Engineer: Which surface of the target does the binder cover? The target is a putative bacterial glutamine amidotransferase, and the binder is a 66-residue minibinder.

Target sequence: MKRIGLTQRVDVISNYGERRDAIDQKWCSLLLEMNMLPIPLPNISPSIAFNLFEQLSLDGVILTGGNSLSHLDVLASDLAPERDAFELALIEYALNNKIPIFGVCRGMQIINYYFKGGFEPIDGHIATNHALVNLDTRFNLPENVNSFHKWGISKELLGENLIPIAKNIDDSIEAIIHKEEKIAGIMWHPERVKDFNPLDIKLIERILL

Starting binder: KISRAAKREFVRQLAEAIMEWAGEGMPERDKAIYRKVLERRLAEAEEEGDDEELKELLREAIEALS

This is the structural model for those sequences.
């Protein structure tokens, strides 16, 4: 089985302040359906994290959704700098070791940030569904996707070497690839469905093998 | 709805996480972002008349990004 690292969100338990690393159980179910070994990654400091990555022998990485990215929303109530630091270190390690990266929602946003891209606020993208406009015929993408984000990326805000492959009708970019590396990102959640979409599975497999 | 104490603890943890990263070496690009995070939290704490210990921690965290 391919060894796939999964990043985790930080959940703060109210009244106690305890910080927990957590992941939607559907991520493990999705990867197991794809015959991939899910490896949840702890949000530890970058210096320790590089040692962890060396020992895990990851074949691929999924950057999951969740916490607001501090680079987008400095006032968000769910910021997690330890996660931001860990994920930026993970992206750097994966690139230096030719490890494929697949980003989901926040994961696409942090990929765009890593490649020096920008962001803008958008309306009408929280707890809704919308149609995709496919921008690249090499990819067979869902016609309709869920949406749970309030920050978008216009074409002008895409990071260096990132290519848009799908957008919403309001021109916000919904999916990207890197022009040279095995890196992709999507703004919708393949894990937040009753039955996994075969088109989502094929896209993830195309990047992670 | 979270309590005032829970909000204060979240902000304290935020400052401590940022200082830990700064101590390990934070890129200048990320420093600029996290300075804004801390400055906005300090401004909110000053406006709300919050704990002096929290405000001092926030100032310390901002200094760590210098």
């Amino acid at each position: 089985m391919k060894r796939i690292g999964l990043t985790q969100r930080v959940d703060v338990i109210s009244n106690y302040g305890e910080r927990r690393d957590a992941i939607d159980q559907k991520w493990c179910s999705l990867l197991l359906e794809m015959n991939m070994l899910p490896i949840p990654l702890p949000n530890i400091s970058p210096s320790i994290a590089f040692n962890l990555f060396e020992q895990l022998s990851l074949d691929g990485v999924i950057l999951t959704g969740g916490n607001s990215l501090s680079h987008l929303d400095v006032l968000a109530s769910d910021l997690a700098p330890e996660r931001d630091a860990f994920e930026l270190a993970l992206i750097e390690y994966a690139l230096n070791n030719k490890i494929p990266i697949f980003g989901v929602c926040r994961g696409m946003q942090i990929i765009n940030y890593y490649f020096k891209g920008g962001f803008e606020p958008i309306d009408g993208h929280i707890a809704t569904n919308h149609a995709l406009v496919n921008l690249d015929t090499r990819f067979n993408l869902p016609e309709n996707v869920n949406s749970f984000h309030k920050w978008g990326i216009s074409k002008e805000l895409l990071g260096e070497n990132l290519i848009p492959i799908a957008k919403n009708i309001d021109d916000s970019i919904e999916a990207i690839i890197h022009k040279e590396e095995k890196i992709a990102g999507i703004m919708w959640h393949p894990e937040r469905v009753k039955d996994f979409n075969p088109l989502d599975i094929k896209l993830i497999e195309r990047i992670l093998l | 709805k979270i309590s005032r104490a829970a909000k204060r603890e979240f902000v304290r943890q935020l400052a401590e996480a940022i200082m830990e990263w700064a101590g390990e070496g934070m890129p200048e690009r990320d420093k600029a972002i996290y300075r804004k995070v801390l400055e906005r939290r300090l401004a909110e704490a000053e406006e709300e008349g919050d704990d002096e210990e929290l405000k001092e921690l926030l100032r310390e965290a901002i200094e760590a990004l210098s």

Analyst: Binder helices 1 and 2 cover the target's loop from Ser70 to Leu79 and the helical stretch from Pro81 to Leu88, with Arg19, Ser47 and Tyr113 around the edges. Every structure and binding outcome here comes from computation, not experiment.

Engineer: What do the binder changes Arg8Ala and Ala17Ile do in helix 1?

Analyst: This mutant outperforms the starting design in silico and becomes the parent sequence. Position 8 has no stable target contact either way. Ala17 touches only target Pro81, whereas isoleucine also reaches Arg19 and Glu82. The larger nonpolar side chain probably fills spare room, though neither change is tested alone.

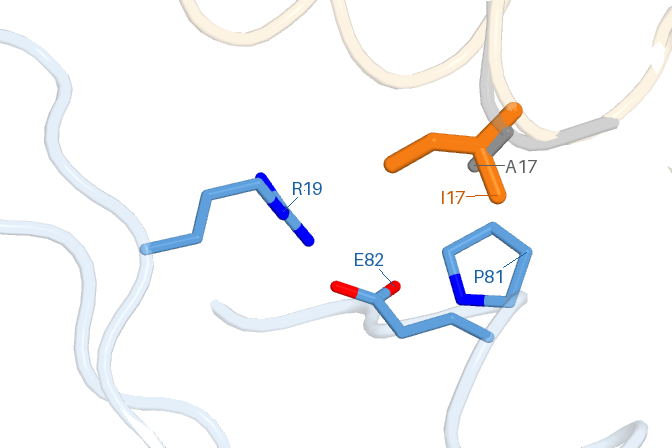
Ala17Ile beside target Arg19, Pro81 and Glu82, with the old side chain gray, the new one orange and target residues blue. The close-ups each come from a single predicted structure, whose polar contacts are dashed; a bond that most other predictions lack is treated as absent in the text.

Engineer: What about Leu14Glu with Ile33Met, one in each helix?

Analyst: Predicted affinity is far lower. Leu14 rests on target Leu79 and Pro81; glutamate loses Leu79 and brings charge to a nonpolar patch, a likely cost. Methionine keeps Ile33's contact with target His71, while binder Arg41 loses some of its hold on target Leu75.

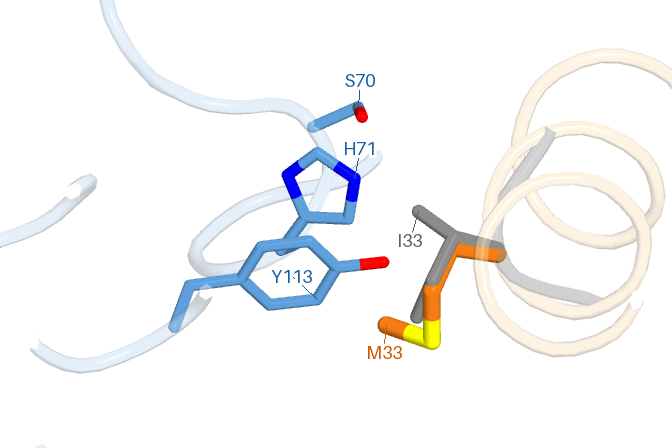
Ile33Met with target Ser70, His71 and Tyr113.

Engineer: And Gln13Asp with Trp21Tyr, in helix 1?

Analyst: They are predicted to impair binding. Aspartate forms a salt bridge with target Arg19 but gives up glutamine's hydrogen bond to the target's Gly17 backbone. Tryptophan spans target Asp84, Ala85 and Leu88, while the smaller tyrosine covers only Ala85. The new charge pair apparently cannot offset these losses.

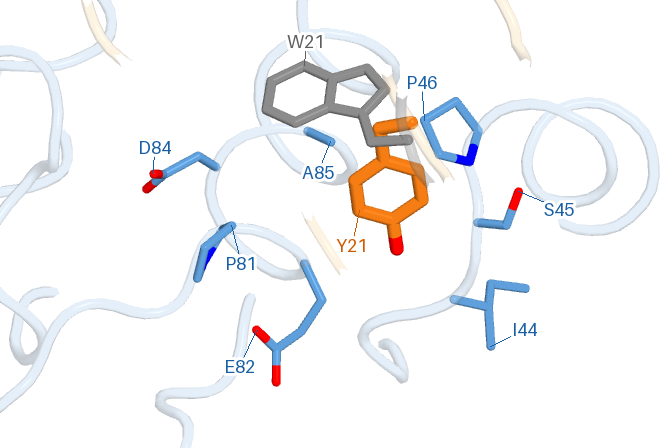
Trp21Tyr among target residues including Pro81, Asp84 and Ala85.

Engineer: How do Glu9Arg and Glu24Asp fare in the same helix?

Analyst: Predicted affinity is higher, so both changes join the parent sequence. Both glutamates only graze the target in the previous model. Arg9 hydrogen-bonds to the target's Ser14 backbone and lies against Tyr16, while the shorter Asp24 bonds to target Ser47's side chain and backbone. Either anchor, or both, could explain the gain.

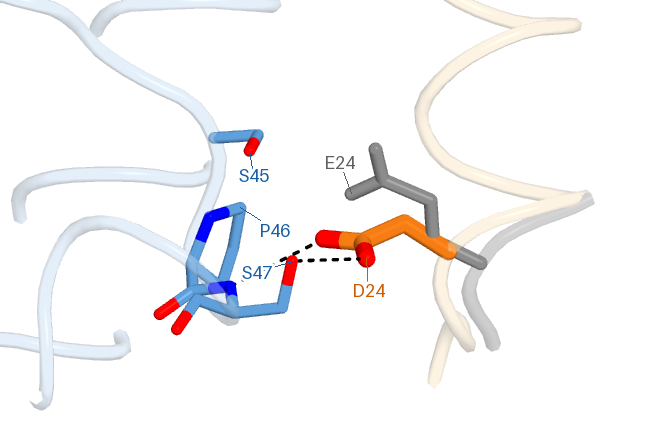
Glu24Asp near target Ser45, Pro46 and Ser47.

Engineer: What happens with Arg29Tyr and Arg41Phe in helix 2?

Analyst: The pair is computed to be highly unfavorable, with no reliable binding arrangement. In the parent sequence, Arg29 hydrogen-bonds to the target's Tyr113 backbone, and Arg41 to the backbone of Val74, Leu75 and Ala76. Aromatic rings probably cannot replace arginine's flexible reach and multiple hydrogen-bond donors.

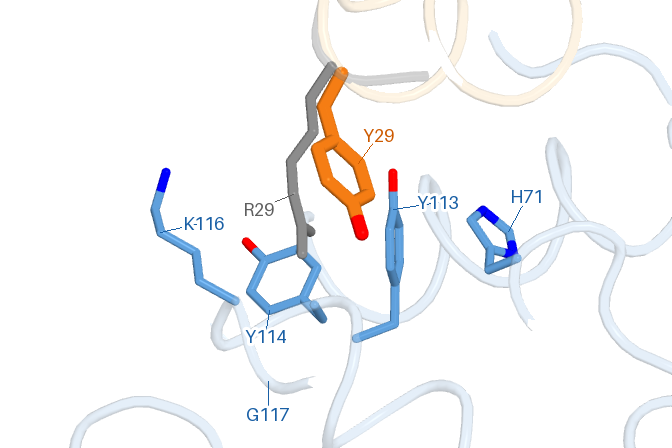
Arg29Tyr laid onto the earlier design's pose, near target Tyr113 and Lys116.

Engineer: Suppose the changes are Arg9Val and Asp24Tyr?

Analyst: That mutant underperforms in silico. Valine loses target Ser14 and Tyr16, merely brushing Gly17. Tyrosine lies against target Ser45, Pro46 and Ser47 without aspartate's hydrogen bonds, suggesting that these edges reward polar bonding over bulk.

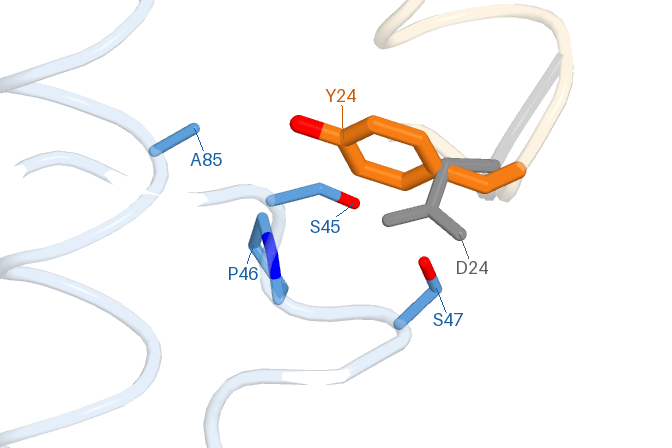
Asp24Tyr beside target Ser45, Pro46, Ser47 and Ala85.

Engineer: How about Arg9His with Arg29Leu?

Analyst: Predicted affinity is lower. His9 touches target Gly17 instead of Ser14 and Tyr16. Leu29 keeps target Tyr113 but loses Lys116 and the backbone bond. Both positions seem to benefit from a long hydrogen-bond donor.

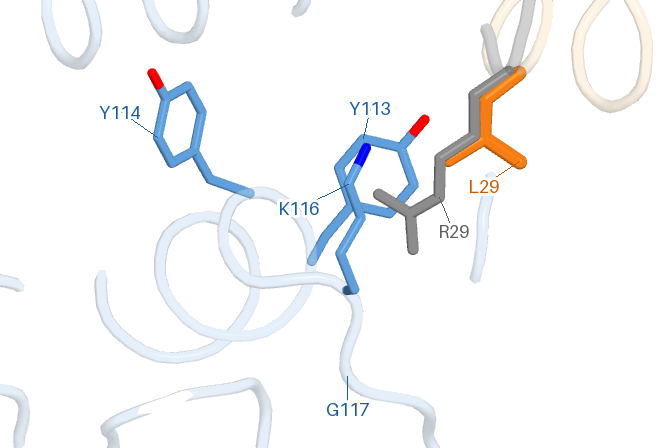
Arg29Leu with target Tyr113, Tyr114, Lys116 and Gly117.

Engineer: What do Ile17Met and Val37Ile do?

Analyst: They are predicted to impair binding severely. The binder shifts, rearranging the contacts of its Arg9 and Phe10. Met17 retains target Glu82 but loses Arg19 and Pro81; Ile37, in helix 2, retains target Val74 but loses Leu79. Shape therefore seems to matter as well as hydrophobicity.

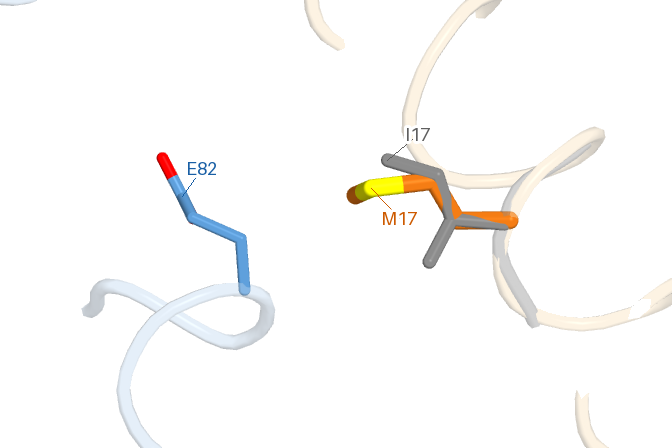
Ile17Met near target Glu82, with the old binder laid onto the new pose.

Engineer: And Asp30Glu with Arg41Gly, in helix 2?

Analyst: The combination is computed to be unfavorable. Glu30 preserves the hydrogen bond to target Tyr113 and reaches Leu88, which binder Trp21 stops touching. Glycine gives up Arg41's whole grip on the target loop and tends to destabilize helices, making it the likelier cause.

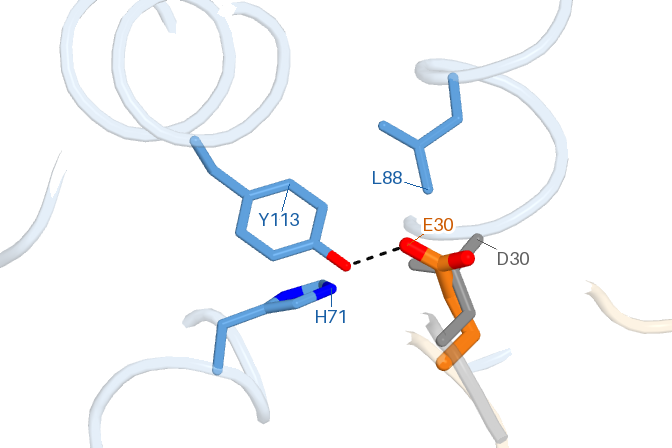
Asp30Glu with target His71, Leu88 and Tyr113.

Engineer: What about Asp30Leu with Tyr34Met?

Analyst: Predicted affinity is much lower, and no dependable pose emerges. In the parent sequence, Asp30 hydrogen-bonds to target Tyr113, while Tyr34 bonds to target Asp84 and nestles against Ser70 and Pro81. Nonpolar replacements plausibly leave those polar partners unsatisfied.

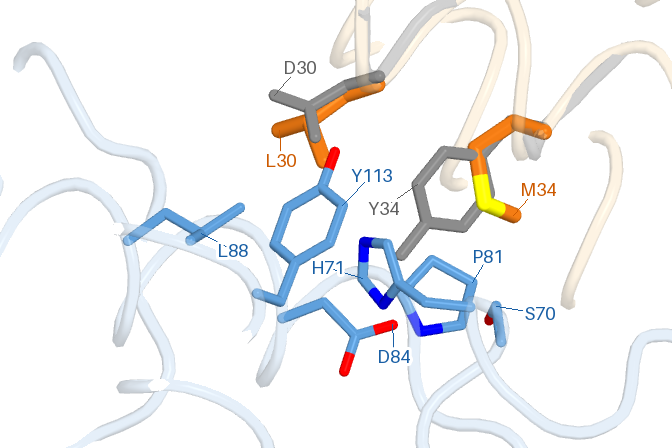
Asp30Leu and Tyr34Met laid onto the earlier design's pose, near target Ser70, Pro81, Asp84 and Tyr113.

Engineer: How do Gln13Arg and Arg29Met compare?

Analyst: In silico, this mutant underperforms by a wide margin. Arg13 loses glutamine's hydrogen bonds and hardly meets target Arg19, perhaps because like charges repel. Met29 still touches target Tyr113, but lacks both the backbone bond and the Lys116 contact.

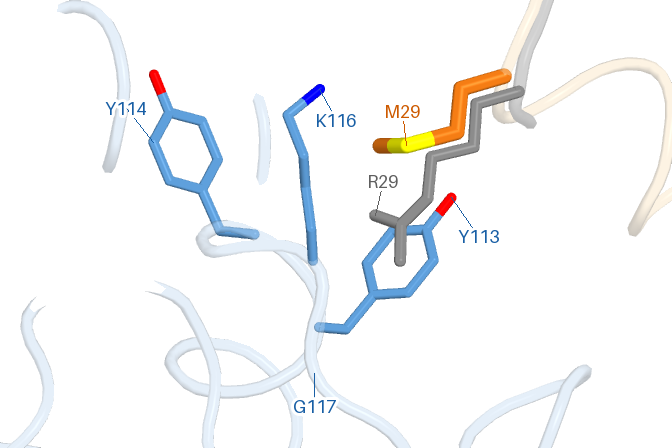
Arg29Met beside target Tyr113 and Lys116.

Engineer: What comes of Ile17Phe with Arg29Trp?

Analyst: Together they are computed to be strongly unfavorable. Phe17 trades target Arg19 for Ala85, and binder Trp21 loses target Asp84 and Leu88, possibly through crowding. Trp29 hydrogen-bonds to target Tyr113, but no longer through that residue's backbone, and misses Lys116.

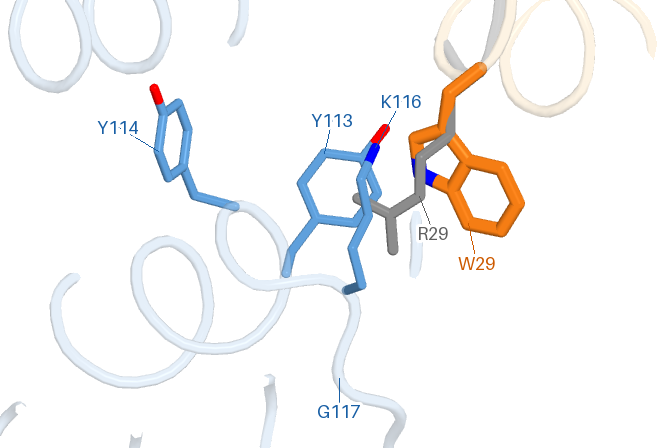
Arg29Trp with target Tyr113, Tyr114, Lys116 and Gly117.

Engineer: And Leu14Ala with Tyr34Leu?

Analyst: Predicted affinity drops sharply, and the binder's placement is uncertain. Both original residues meet target Pro81. Alanine is probably too short to cover it and Leu79, while leucine lacks the hydroxyl that Tyr34 offers target Asp84.

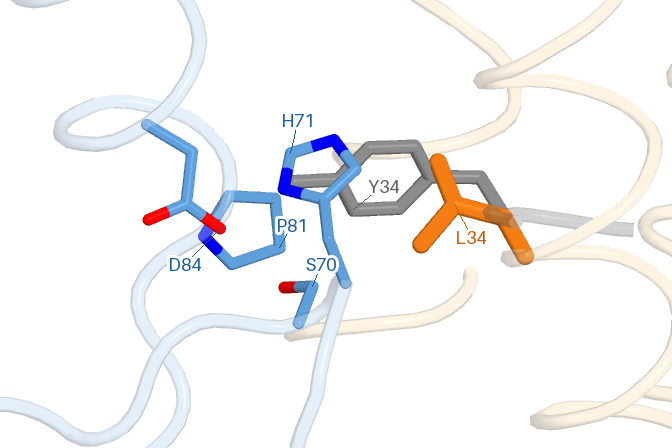
Tyr34Leu among target Ser70, His71, Pro81 and Asp84.

Engineer: What is the effect of Phe10Arg and Ile17Tyr in helix 1?

Analyst: They are predicted to impair binding. Phe10 lies across target Ser77, Asp78 and Leu79, but arginine leaves that loop for Val12. Tyr17 keeps isoleucine's partners, so the lost ring at position 10 is the more evident suspect, although binder Arg9 and Leu14 also lose contacts.

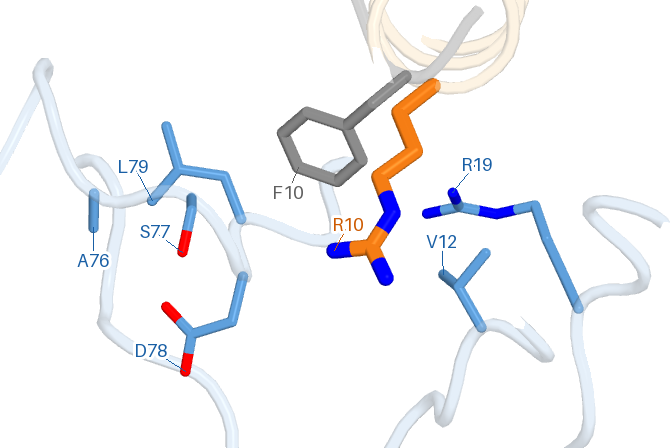
Phe10Arg near target Val12, Ser77, Asp78 and Leu79.

Engineer: What if Ile17Lys accompanies Arg29Trp?

Analyst: The mutant underperforms heavily in silico, yielding no trustworthy pose. Lysine would put positive charge where isoleucine meets target Pro81 and Arg19, which may clash despite nearby Glu82. Tryptophan again removes the arginine that bonds to the target's Tyr113 backbone, so the causes cannot be separated.

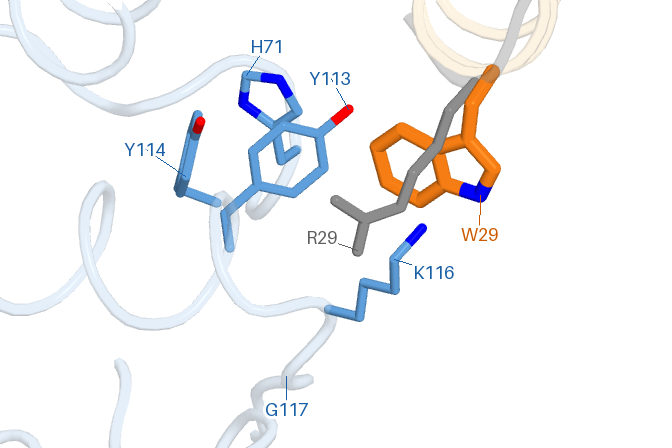
Arg29Trp laid onto the earlier design's pose, near target His71, Tyr113 and Lys116.

Engineer: How about Gln13Asn with Arg41Lys?

Analyst: Predicted affinity is far lower. The shorter asparagine loses the bonds to target Gly17 and Arg19, and lysine finds no lasting contact where arginine holds the loop backbone. Binder Arg9 and Phe10 lose contacts too. Preserving polarity or charge seems insufficient without the same geometry.

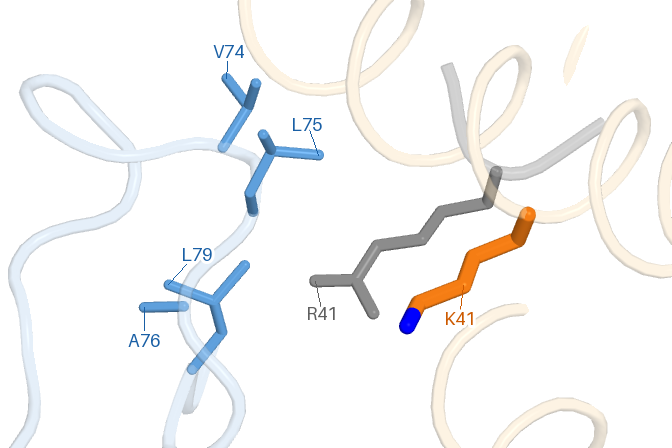
Gln13Asn is not drawn in this view of Arg41Lys with target Val74, Leu75, Ala76 and Leu79.

Engineer: And Gln13Arg with Ile33Leu?

Analyst: This pair is computed to be unfavorable. Arg13 again only skims target Arg19, without glutamine's hydrogen bonds. Leu33 keeps target His71 but exchanges Ser70 for Tyr113, and binder Val37 loses target Leu79. The missing bonds may matter most, but leucine's share is unknown.

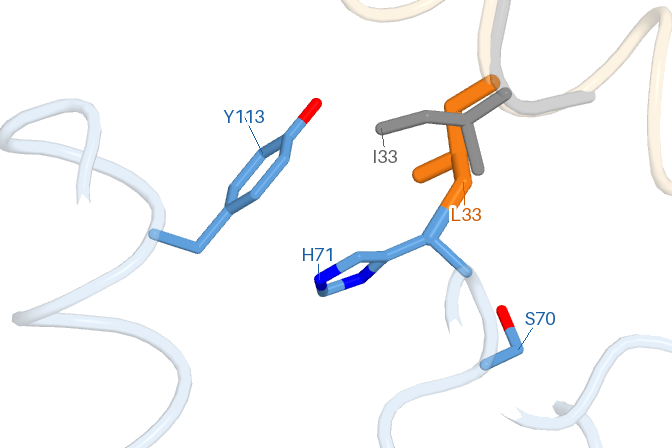
Ile33Leu with target Ser70, His71 and Tyr113.

Engineer: Which design is best overall?

Analyst: The parent sequence carrying Arg8Ala, Glu9Arg, Ala17Ile and Glu24Asp far outperforms the starting design in silico, with a confidently modelled interface.

Final binder: KISRAAKARFVRQLAEIIMEWAGDGMPERDKAIYRKVLERRLAEAEEEGDDEELKELLREAIEALS

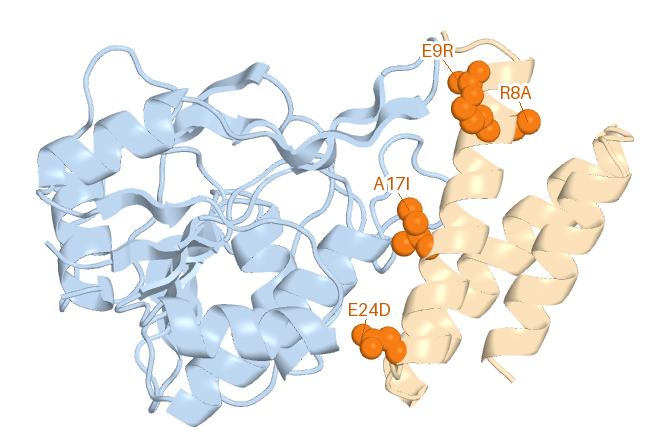
The final complex, with the target pale blue, the binder pale orange and side chains that differ from the start as orange spheres.

Engineer: What does this target want from a binder?

Analyst: The predictions favor a closely fitted, mostly nonpolar center around target Leu79 and Pro81, supplied by binder Phe10, Leu14, Ile17, Ile18 and Val37. Binder Trp21 extends it to target Leu88, and Ile33 covers His71.

Around that center they favor precisely placed hydrogen bonds: binder Gln13 to target Gly17 and Arg19, Asp24 to Ser47, Asp30 to Tyr113, and Tyr34 to Asp84. Binder arginines at 9, 29 and 41 supply long donors to exposed target backbone.

Because the changes come in pairs, individual preferences remain inferences. The predictions argue against adding charge to the center, shrinking Leu14 or Trp21, putting longer or aromatic side chains at 17, facing target Arg19 with arginine, and replacing the polar anchors, even with close relatives such as asparagine at 13 or lysine at 41.